# A minibinder for a Streptacidiphilus acyl carrier protein

The target was an acyl carrier protein from Streptacidiphilus.

Target sequence: MHTAPWDQKFERTVRAALPYLEPDEPLLPATSLTDCGLDSMGMIQLTEVLERTYGVSFPPGTMPTTAFSSAGTLWGAVQTARVTQQLDAADGSGGRRSAGSAGGAAARAGHLAQPWLP

Starting binder: SERAARLYRRHQELKREYRAIMRARREVEGGSGGARAAVERRLDRFQREAERYERALDRYMRERFEGPA

A model of the two together, with the target as the first chain:
């Protein structure tokens, strides 16, 4: 088991959304995701990937932008959704993915974000 | 979601256009004023399109992540 509170799938998924986190830098529970380059499109994509990866749903208005404050808060949101989905699976619902379409409101990342810049 | 997919595609289109504009700008560096002015007009149009995209993205973000209360 790794020293992180999350699995390797979460680690890879989150790192892919963080252009300013170097490969040899640790992703820690307190790591600020926006300081590492997470922007609004990144939040949208990250949410959709997490829904698919863990078979969970984050319906509109159920995951506030503060969930993206750090890797730890984001993992907490994923874990909460997983617990809920386990209860649905226990009710004998089909093996259908619970992931719906995703999207959301941003913390308004600084206007300095120019996502088309290298 | 279809809205998210459209926003993502638009984002990719804008990234490609910006790179093409920057290439064109370098290619006309030191060239005629007319060639440089044409690239600047293209950049101005890009800025307006990028602003429309940013507003659409902000609206989507508010609807998706901000709850009713």
């Amino acid at each position: 088991m790794h020293t992180a509170p999350w699995d390797q799938k979460f680690e890879r998924t989150v790192r892919a959304a963080l252009p300013y986190l170097e490969p040899d830098e640790p992703l820690l529970p307190a790591t600020s995701l926006t300081d590492c380059g997470l922007d609004s499109m990144g939040m949208i994509q990250l949410t959709e990937v997490l829904e698919r990866t863990y078979g969970v749903s984050f319906p509109p208005g159920t995951m506030p932008t503060t969930a993206f404050s750090s890797a730890g808060t984001l993992w907490g949101a994923v874990q909460t959704a997983r617990v809920t989905q386990q209860l649905d699976a226990a009710d004998g619902s089909g093996g259908r993915r619970s992931a719906g379409s995703a999207g959301g409101a941003a913390a308004r990342a600084g206007h300095l974000a120019q996502p088309w810049l290298p | 979601s279809e809205r998210a997919a459209r926003l993502y595609r638009r984002h990719q289109e804008l990234k490609r256009e910006y790179r093409a504009i920057m290439r064109a700008r370098r290619e006309v560096e030191g060239g005629s004023g007319g060639a440089r002015a044409a690239v600047e007009r293209r950049l101005d149009r890009f800025q307006r399109e990028a602003e429309r995209y940013e507003r659409a993205l902000d609206r989507y973000m508010r609807e998706r992540f901000e709850g009713p209360a």

Nothing was measured in the lab: every structure, and every verdict on a change, came from computational prediction.

## Helix 2 and the adjoining loop

The first design made the change R64I. The binder's Arg64, in helix 2, formed a salt bridge with the target's Glu51 and hydrogen bonds to its backbone at Phe58 and Gly61. Set against the baseline, the starting binder, this variant was predicted to be a far weaker binder. The model could not place it reliably, plausibly because isoleucine has neither the charge nor the reach to engage Glu51.

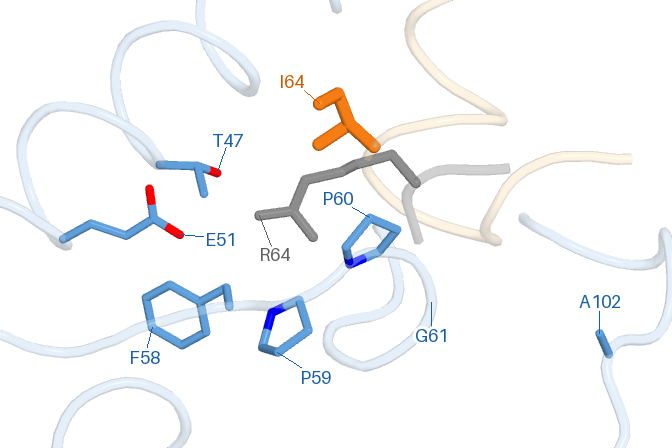
R64I near the target's Glu51, Phe58 and Gly61, with the old side chain gray, the new one orange and target residues blue. These views use one predicted model apiece and draw its polar contacts as dashes; the text follows the consensus of the predictions, so the two can differ.

R64M replaced the same salt-bridging arginine with methionine. With it, the binder was expected to bind less tightly. Its position on the target was uncertain. Methionine is long and flexible but uncharged, so length alone seemed insufficient.

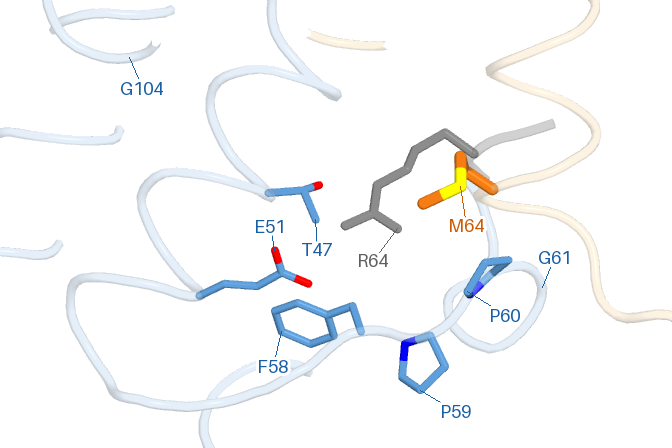
R64M near the target's Glu51, Phe58 and Gly61.

F46Y/E54D/R62F altered helix 2, where Phe46 and Glu54 lay against the target's Trp116 and Arg62 had no lasting contact. This design was predicted to fall behind the baseline. No dependable arrangement emerged, and the loss could not be assigned to any one change.

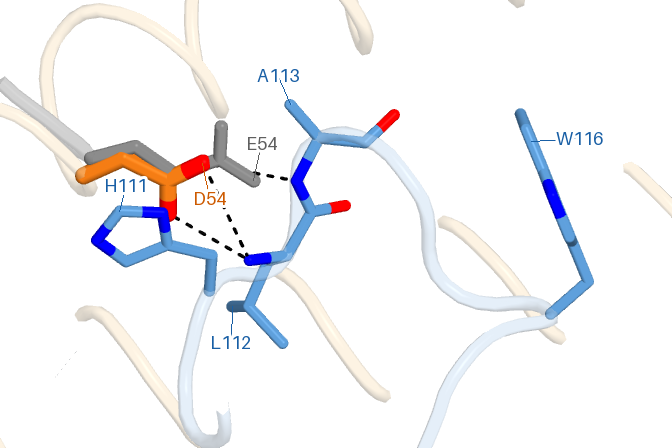
E54D near the target's Ala113 and Trp116.

F65L shrank a binder loop residue that nestled among the target's Met43, Ile44, Met63, Thr65 and Phe68. Given leucine, the binder was judged likely to bind much worse. The model found no convincing fit, suggesting that this largely hydrophobic patch needed the broad surface of a ring.

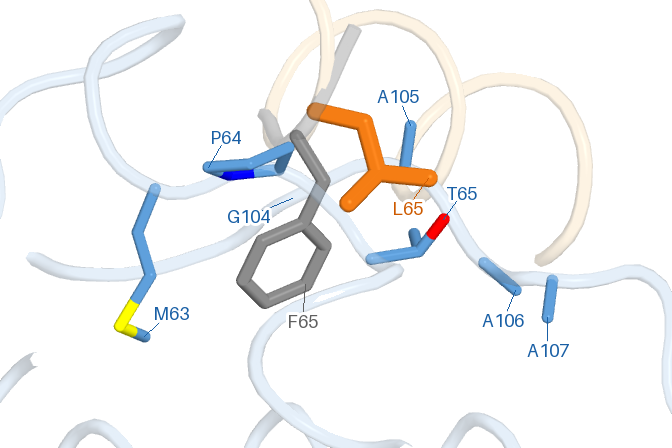
F65L, laid onto the baseline pose, near the target's Met63, Pro64 and Thr65.

## Along both helices

A4Y enlarged a helix 1 alanine that only grazed the target's Ile44 and Glu48. The variant was modelled as a weaker binder than the baseline. Its placement was unreliable; perhaps there was too little room for tyrosine.

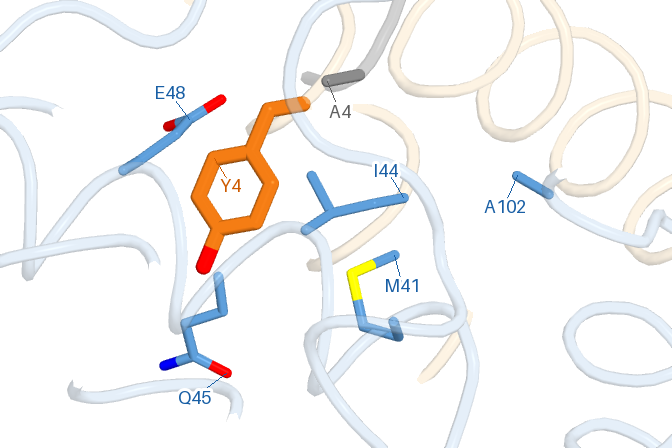
A4Y near the target's Ile44, Gln45 and Glu48.

R64N put a short polar side chain in place of the arginine that paired with the target's Glu51. With this change, looser binding was expected. The complex was again poorly defined. Asparagine can donate hydrogen bonds, but probably could not replace a long, charged group.

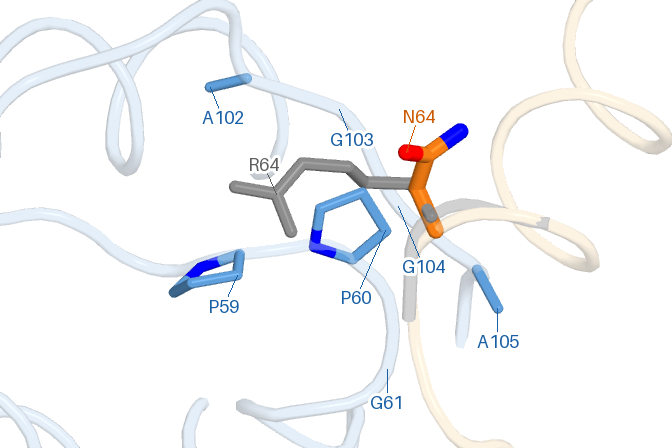
R64N, laid onto the baseline pose, near the target's Pro59, Pro60 and Gly61.

E54N changed only the binder glutamate that rested on the target's Trp116. It was predicted to trail the baseline, and it yielded no trustworthy structure. Asparagine is shorter and less comfortable in a helix, either of which might have mattered.

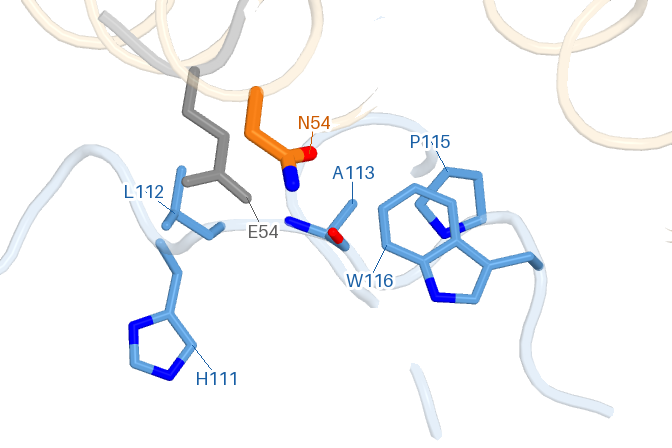
E54N near the target's Pro115 and Trp116.

In H11K/F46W/D58E, the original His11 touched the target's Pro115 and Trp116, Phe46 touched Trp116, and Asp58 had no regular partner. The binder was expected to bind no differently. Lys11 formed a salt bridge with the target's Asp39, Lys11 and Trp46 both met Trp116, and Glu58 stayed free. The binder's Leu7 gained the target's Met41, but its Tyr18 lost Leu117, and its Ala50 and Glu54 lost Trp116. Gains and losses may have cancelled, and the baseline was retained.

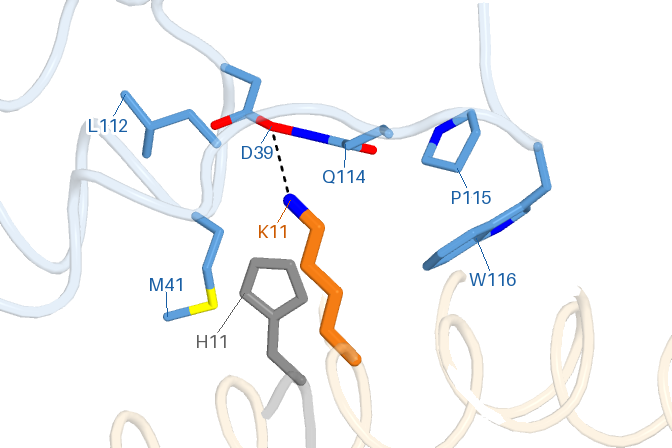
H11K near the target's Asp39, Pro115 and Trp116.

## The C-terminal loop and its surroundings

F65V removed the binder's ring from the patch around the target's Met43, Ile44 and Phe68. The variant was computed to be a far weaker binder than the baseline. It had no clear docking position. Like leucine, valine was probably too small to cover the patch.

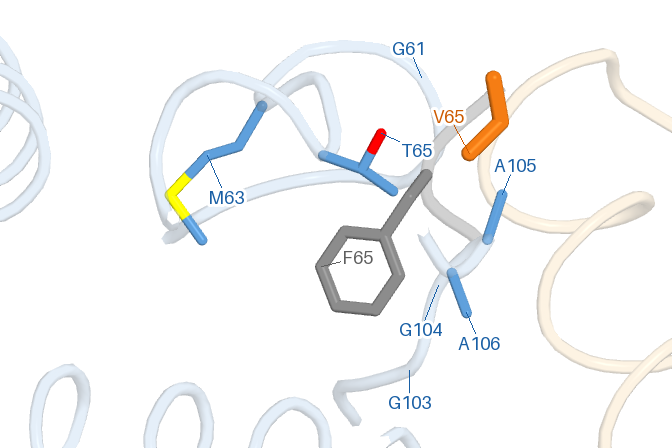
F65V, laid onto the baseline pose, near the target's Gly61, Met63 and Thr65.

E66I changed the neighbouring loop residue, a glutamate that just brushed the target's Gly61. With isoleucine, the binder was expected to bind more tightly, and this design became the baseline. The binder shifted, and Ile66 lay along the target's Gly61, Thr62, Met63 and Pro64, making backbone-to-backbone hydrogen bonds with Met63 and Thr65. The binder's Glu63 and Pro68 also gained backbone hydrogen bonds, to the target's Gly61 and Thr65 respectively. Isoleucine branches close to the backbone and favors extended conformations, which may have helped the two loops pair.

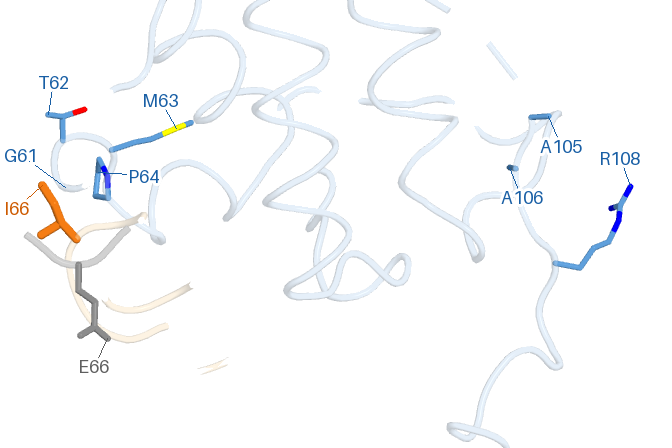
E66I beside the target's Gly61, Thr62, Met63 and Pro64.

Y8D replaced a helix 1 tyrosine that leaned on the target's Met41 and Gln45. The design was predicted to come out level with the baseline and was not kept. Asp8 hydrogen-bonded to Gln45, while the binder's Pro68 lost its bond to the target's Thr65. The new polar contact may have offset the missing ring.

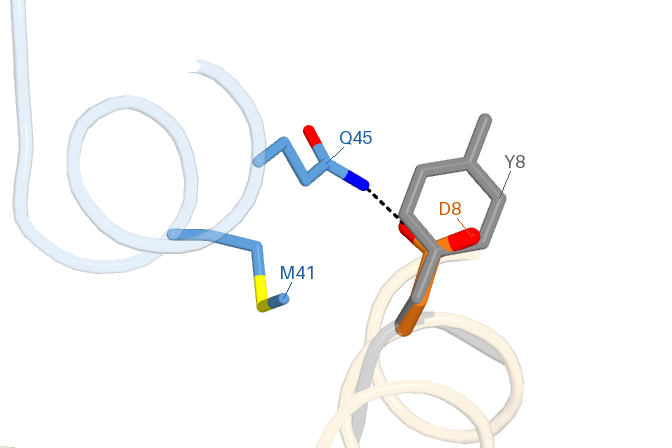
Y8D near the target's Met41 and Gln45, with the old binder laid onto the new pose.

I66F swapped out the isoleucine that ran along the target's Gly61 to Pro64. Given phenylalanine, the binder was judged likely to bind much worse. The model could not settle on a complex. Hydrophobicity alone was apparently not enough, and the ring may have obstructed the backbone pairing.

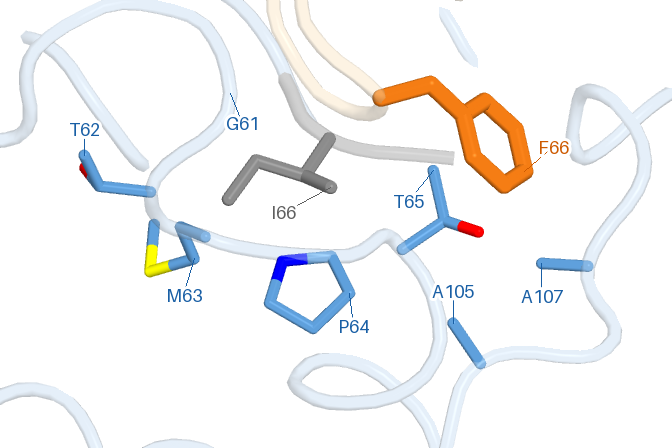
I66F near the target's Gly61 to Thr65.

In A4F/L57A/P68F, the binder's Ala4 had skimmed the target's Ile44 and Glu48, Leu57 had covered Ser40, and Pro68 had made a backbone hydrogen bond to Thr65. The variant was a far weaker predicted binder than the baseline. No credible fit appeared. Crowding at position 4 would agree with A4Y, but the other changes could equally have been responsible.

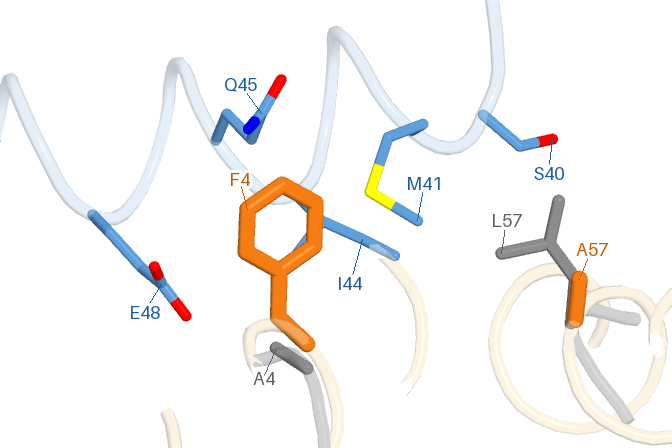
A4F and L57A, laid onto the baseline pose, near the target's Ser40, Ile44 and Glu48.

## The helical face

Q47R/E54M/Y60W changed helix 2. Gln47 had no consistent contact, Glu54 now only grazed the target's Gln114 and Trp116, and Tyr60 sat on its Ile44. With these changes, the binder was expected to bind far less tightly. Its orientation was unresolved. Tryptophan might have fitted poorly against Ile44, but it was never tried alone.

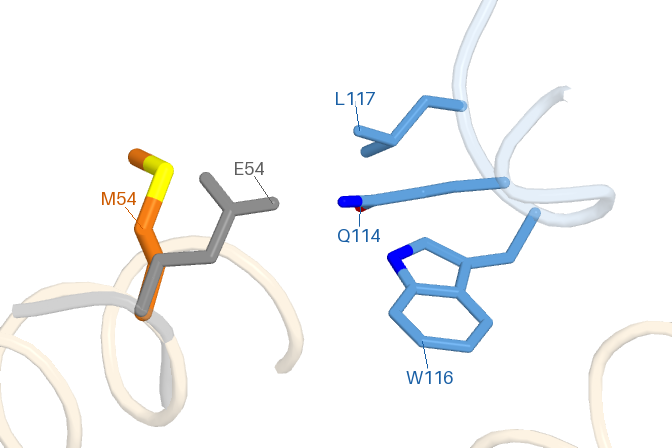
E54M, laid onto the baseline pose, near the target's Gln114, Trp116 and Leu117.

Y8D/H11K/E63W came next. The binder's Tyr8 touched the target's Met41 and Gln45, His11 touched Trp116, and Glu63 bonded through its backbone to Gly61. The design was predicted to come out ahead, and all three changes entered the baseline.

Asp8 hydrogen-bonded to Gln45, Lys11 paired with the target's Asp39, and both packed against Met41. Trp63 kept the backbone bond and rested on the target's Pro60, a pairing that often suits aromatic rings. The binder's Ser1 and Leu7 gained the target's Glu48 and Met41 respectively, while its Met61 lost Met43. Y8D alone and H11K in another combination had made no evident difference, so the benefit may have come from Trp63 or from the changes acting together.

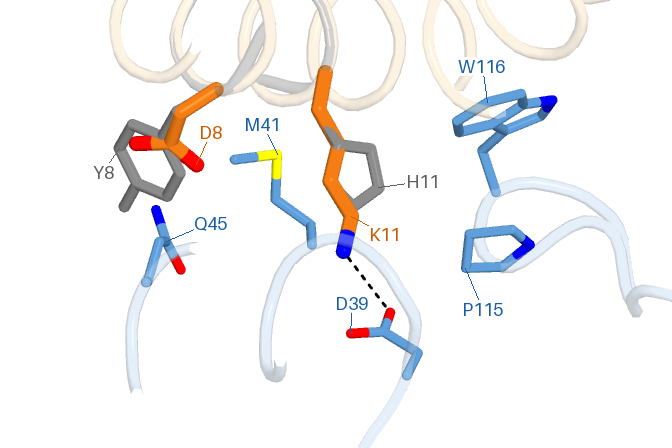
H11K and Y8D near the target's Asp39, Met41 and Gln45, with the old binder laid onto the new pose.

F46Y added a hydroxyl to the binder ring that lay on the target's Trp116. Binding was expected to be no different, and the change was dropped. Tyr46 only skimmed the target's Ala113, Gln114 and Trp116. The binder's Lys11 gained Trp116 as Ala50 lost it, and Ser1 lost a hydrogen bond to the target's Glu48. These contacts appeared readily interchangeable.

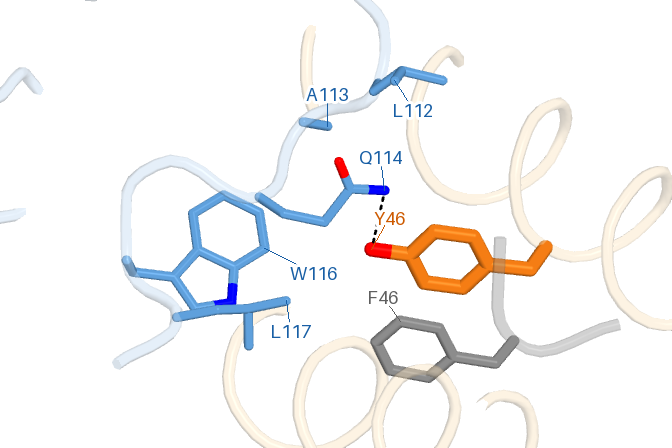
F46Y near the target's Ala113, Gln114 and Trp116.

## The chain ends and the loop junction

G67M replaced a binder loop glycine that lightly touched the target's Thr65. The variant was predicted to be a stronger binder and became the baseline. Met67 touched Thr65 just as lightly, and the binder's Pro68 lost its backbone hydrogen bond there, so the contacts did not explain the gain. Removing a flexible glycine may have steadied the loop.

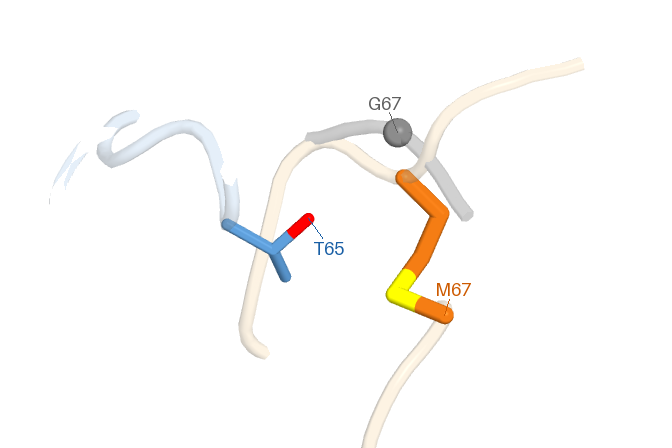
G67M near the target's Thr65.

In S1M/L7Y/P68K, the binder's Ser1 had hydrogen-bonded to the target's Glu48, Leu7 had rested on Met41, and Pro68 had grazed Thr65. With these changes, much looser binding was expected. Met1 had no stable partner, Tyr7 stayed on Met41, and Lys68 only brushed the target's Thr65 and Thr66. The binder's Asp8 and Lys11 both lost Met41, and Asp8 also lost Gln45. New contacts, from the binder's Ala4 to Gln45 and its Lys11 and Tyr53 to Trp116, apparently did not compensate. Helix 1 may have been unseated, though no single change could be blamed.

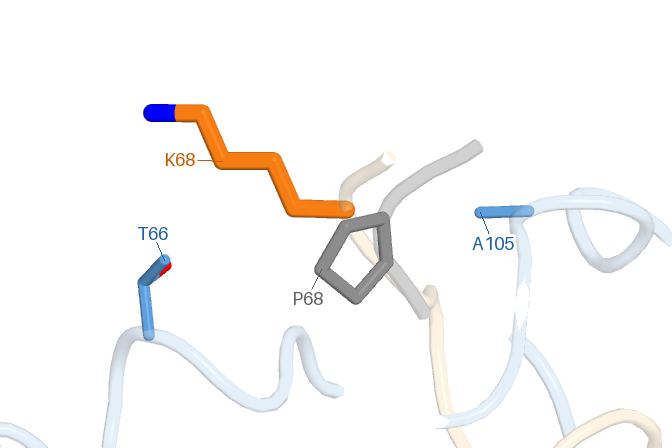
P68K near the target's Thr66 and Ala105, with the old binder laid onto the new pose.

R64V replaced the arginine that still engaged the target's Glu51, Phe58 and Gly61. It was predicted to fall far behind the baseline. Val64 kept only the backbone bond to Gly61, although the binder's Lys11, Lys15 and Trp63 picked up the target's Pro115, Trp116 and Ala102 respectively. The arginine's side-chain interactions were probably what was missed, as in every other replacement here.

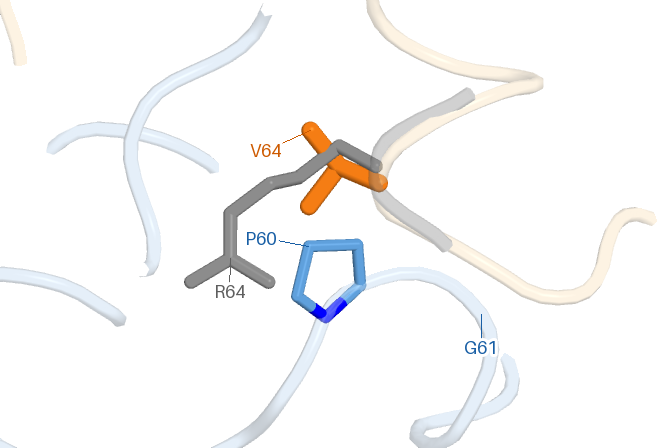
R64V near the target's Pro60 and Gly61, with the old binder laid onto the new pose.

## What the target wants from a binder

The best design carried Y8D/H11K/E63W/E66I/G67M. It was predicted to bind far better than the starting binder, with a confidently modelled interface.

Final binder: SERAARLDRRKQELKREYRAIMRARREVEGGSGGARAAVERRLDRFQREAERYERALDRYMRWRFIMPA

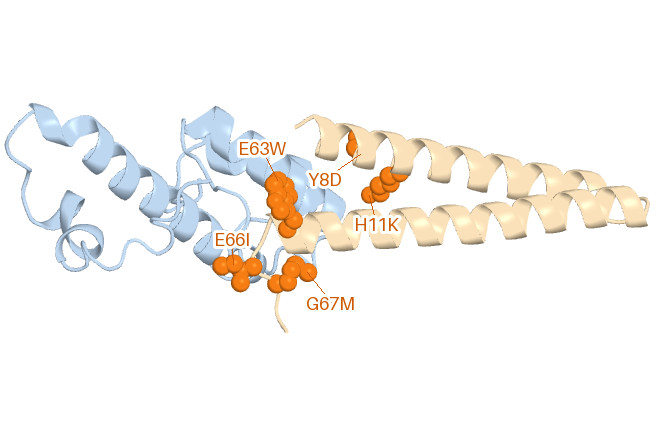
The final complex, with the target pale blue, the binder pale orange and the changed side chains as orange spheres.

The predictions favored an interface anchored where the binder's helix 2 met its C-terminal loop. Position 64 called for arginine, reaching the target's Glu51 and the backbone of Phe58. Position 65 called for phenylalanine over the target's Met43, Ile44, Met63, Thr65 and Phe68. Position 66 suited isoleucine, its backbone paired with the target's Met63 and Thr65. Methionine outperformed glycine at 67, for uncertain reasons.

Supporting contacts were less firmly established, being mostly tested in combination or not at all. The binder's Leu57, Tyr60 and Met61 covered the target's Ser40 and Ile44, and its Trp63 met Pro60. Near the binder's N-terminus, Ser1, Leu7, Asp8 and Lys11 engaged the target's Glu48, Met41, Gln45 and Asp39 respectively.

The predictions argued against uncharged residues at binder position 64, smaller aliphatic ones at 65, aromatic bulk at 4 or 66, and asparagine at 54. They gave little support to building around the target's Trp116, whose contacts came and went and were not among the final design's main interactions.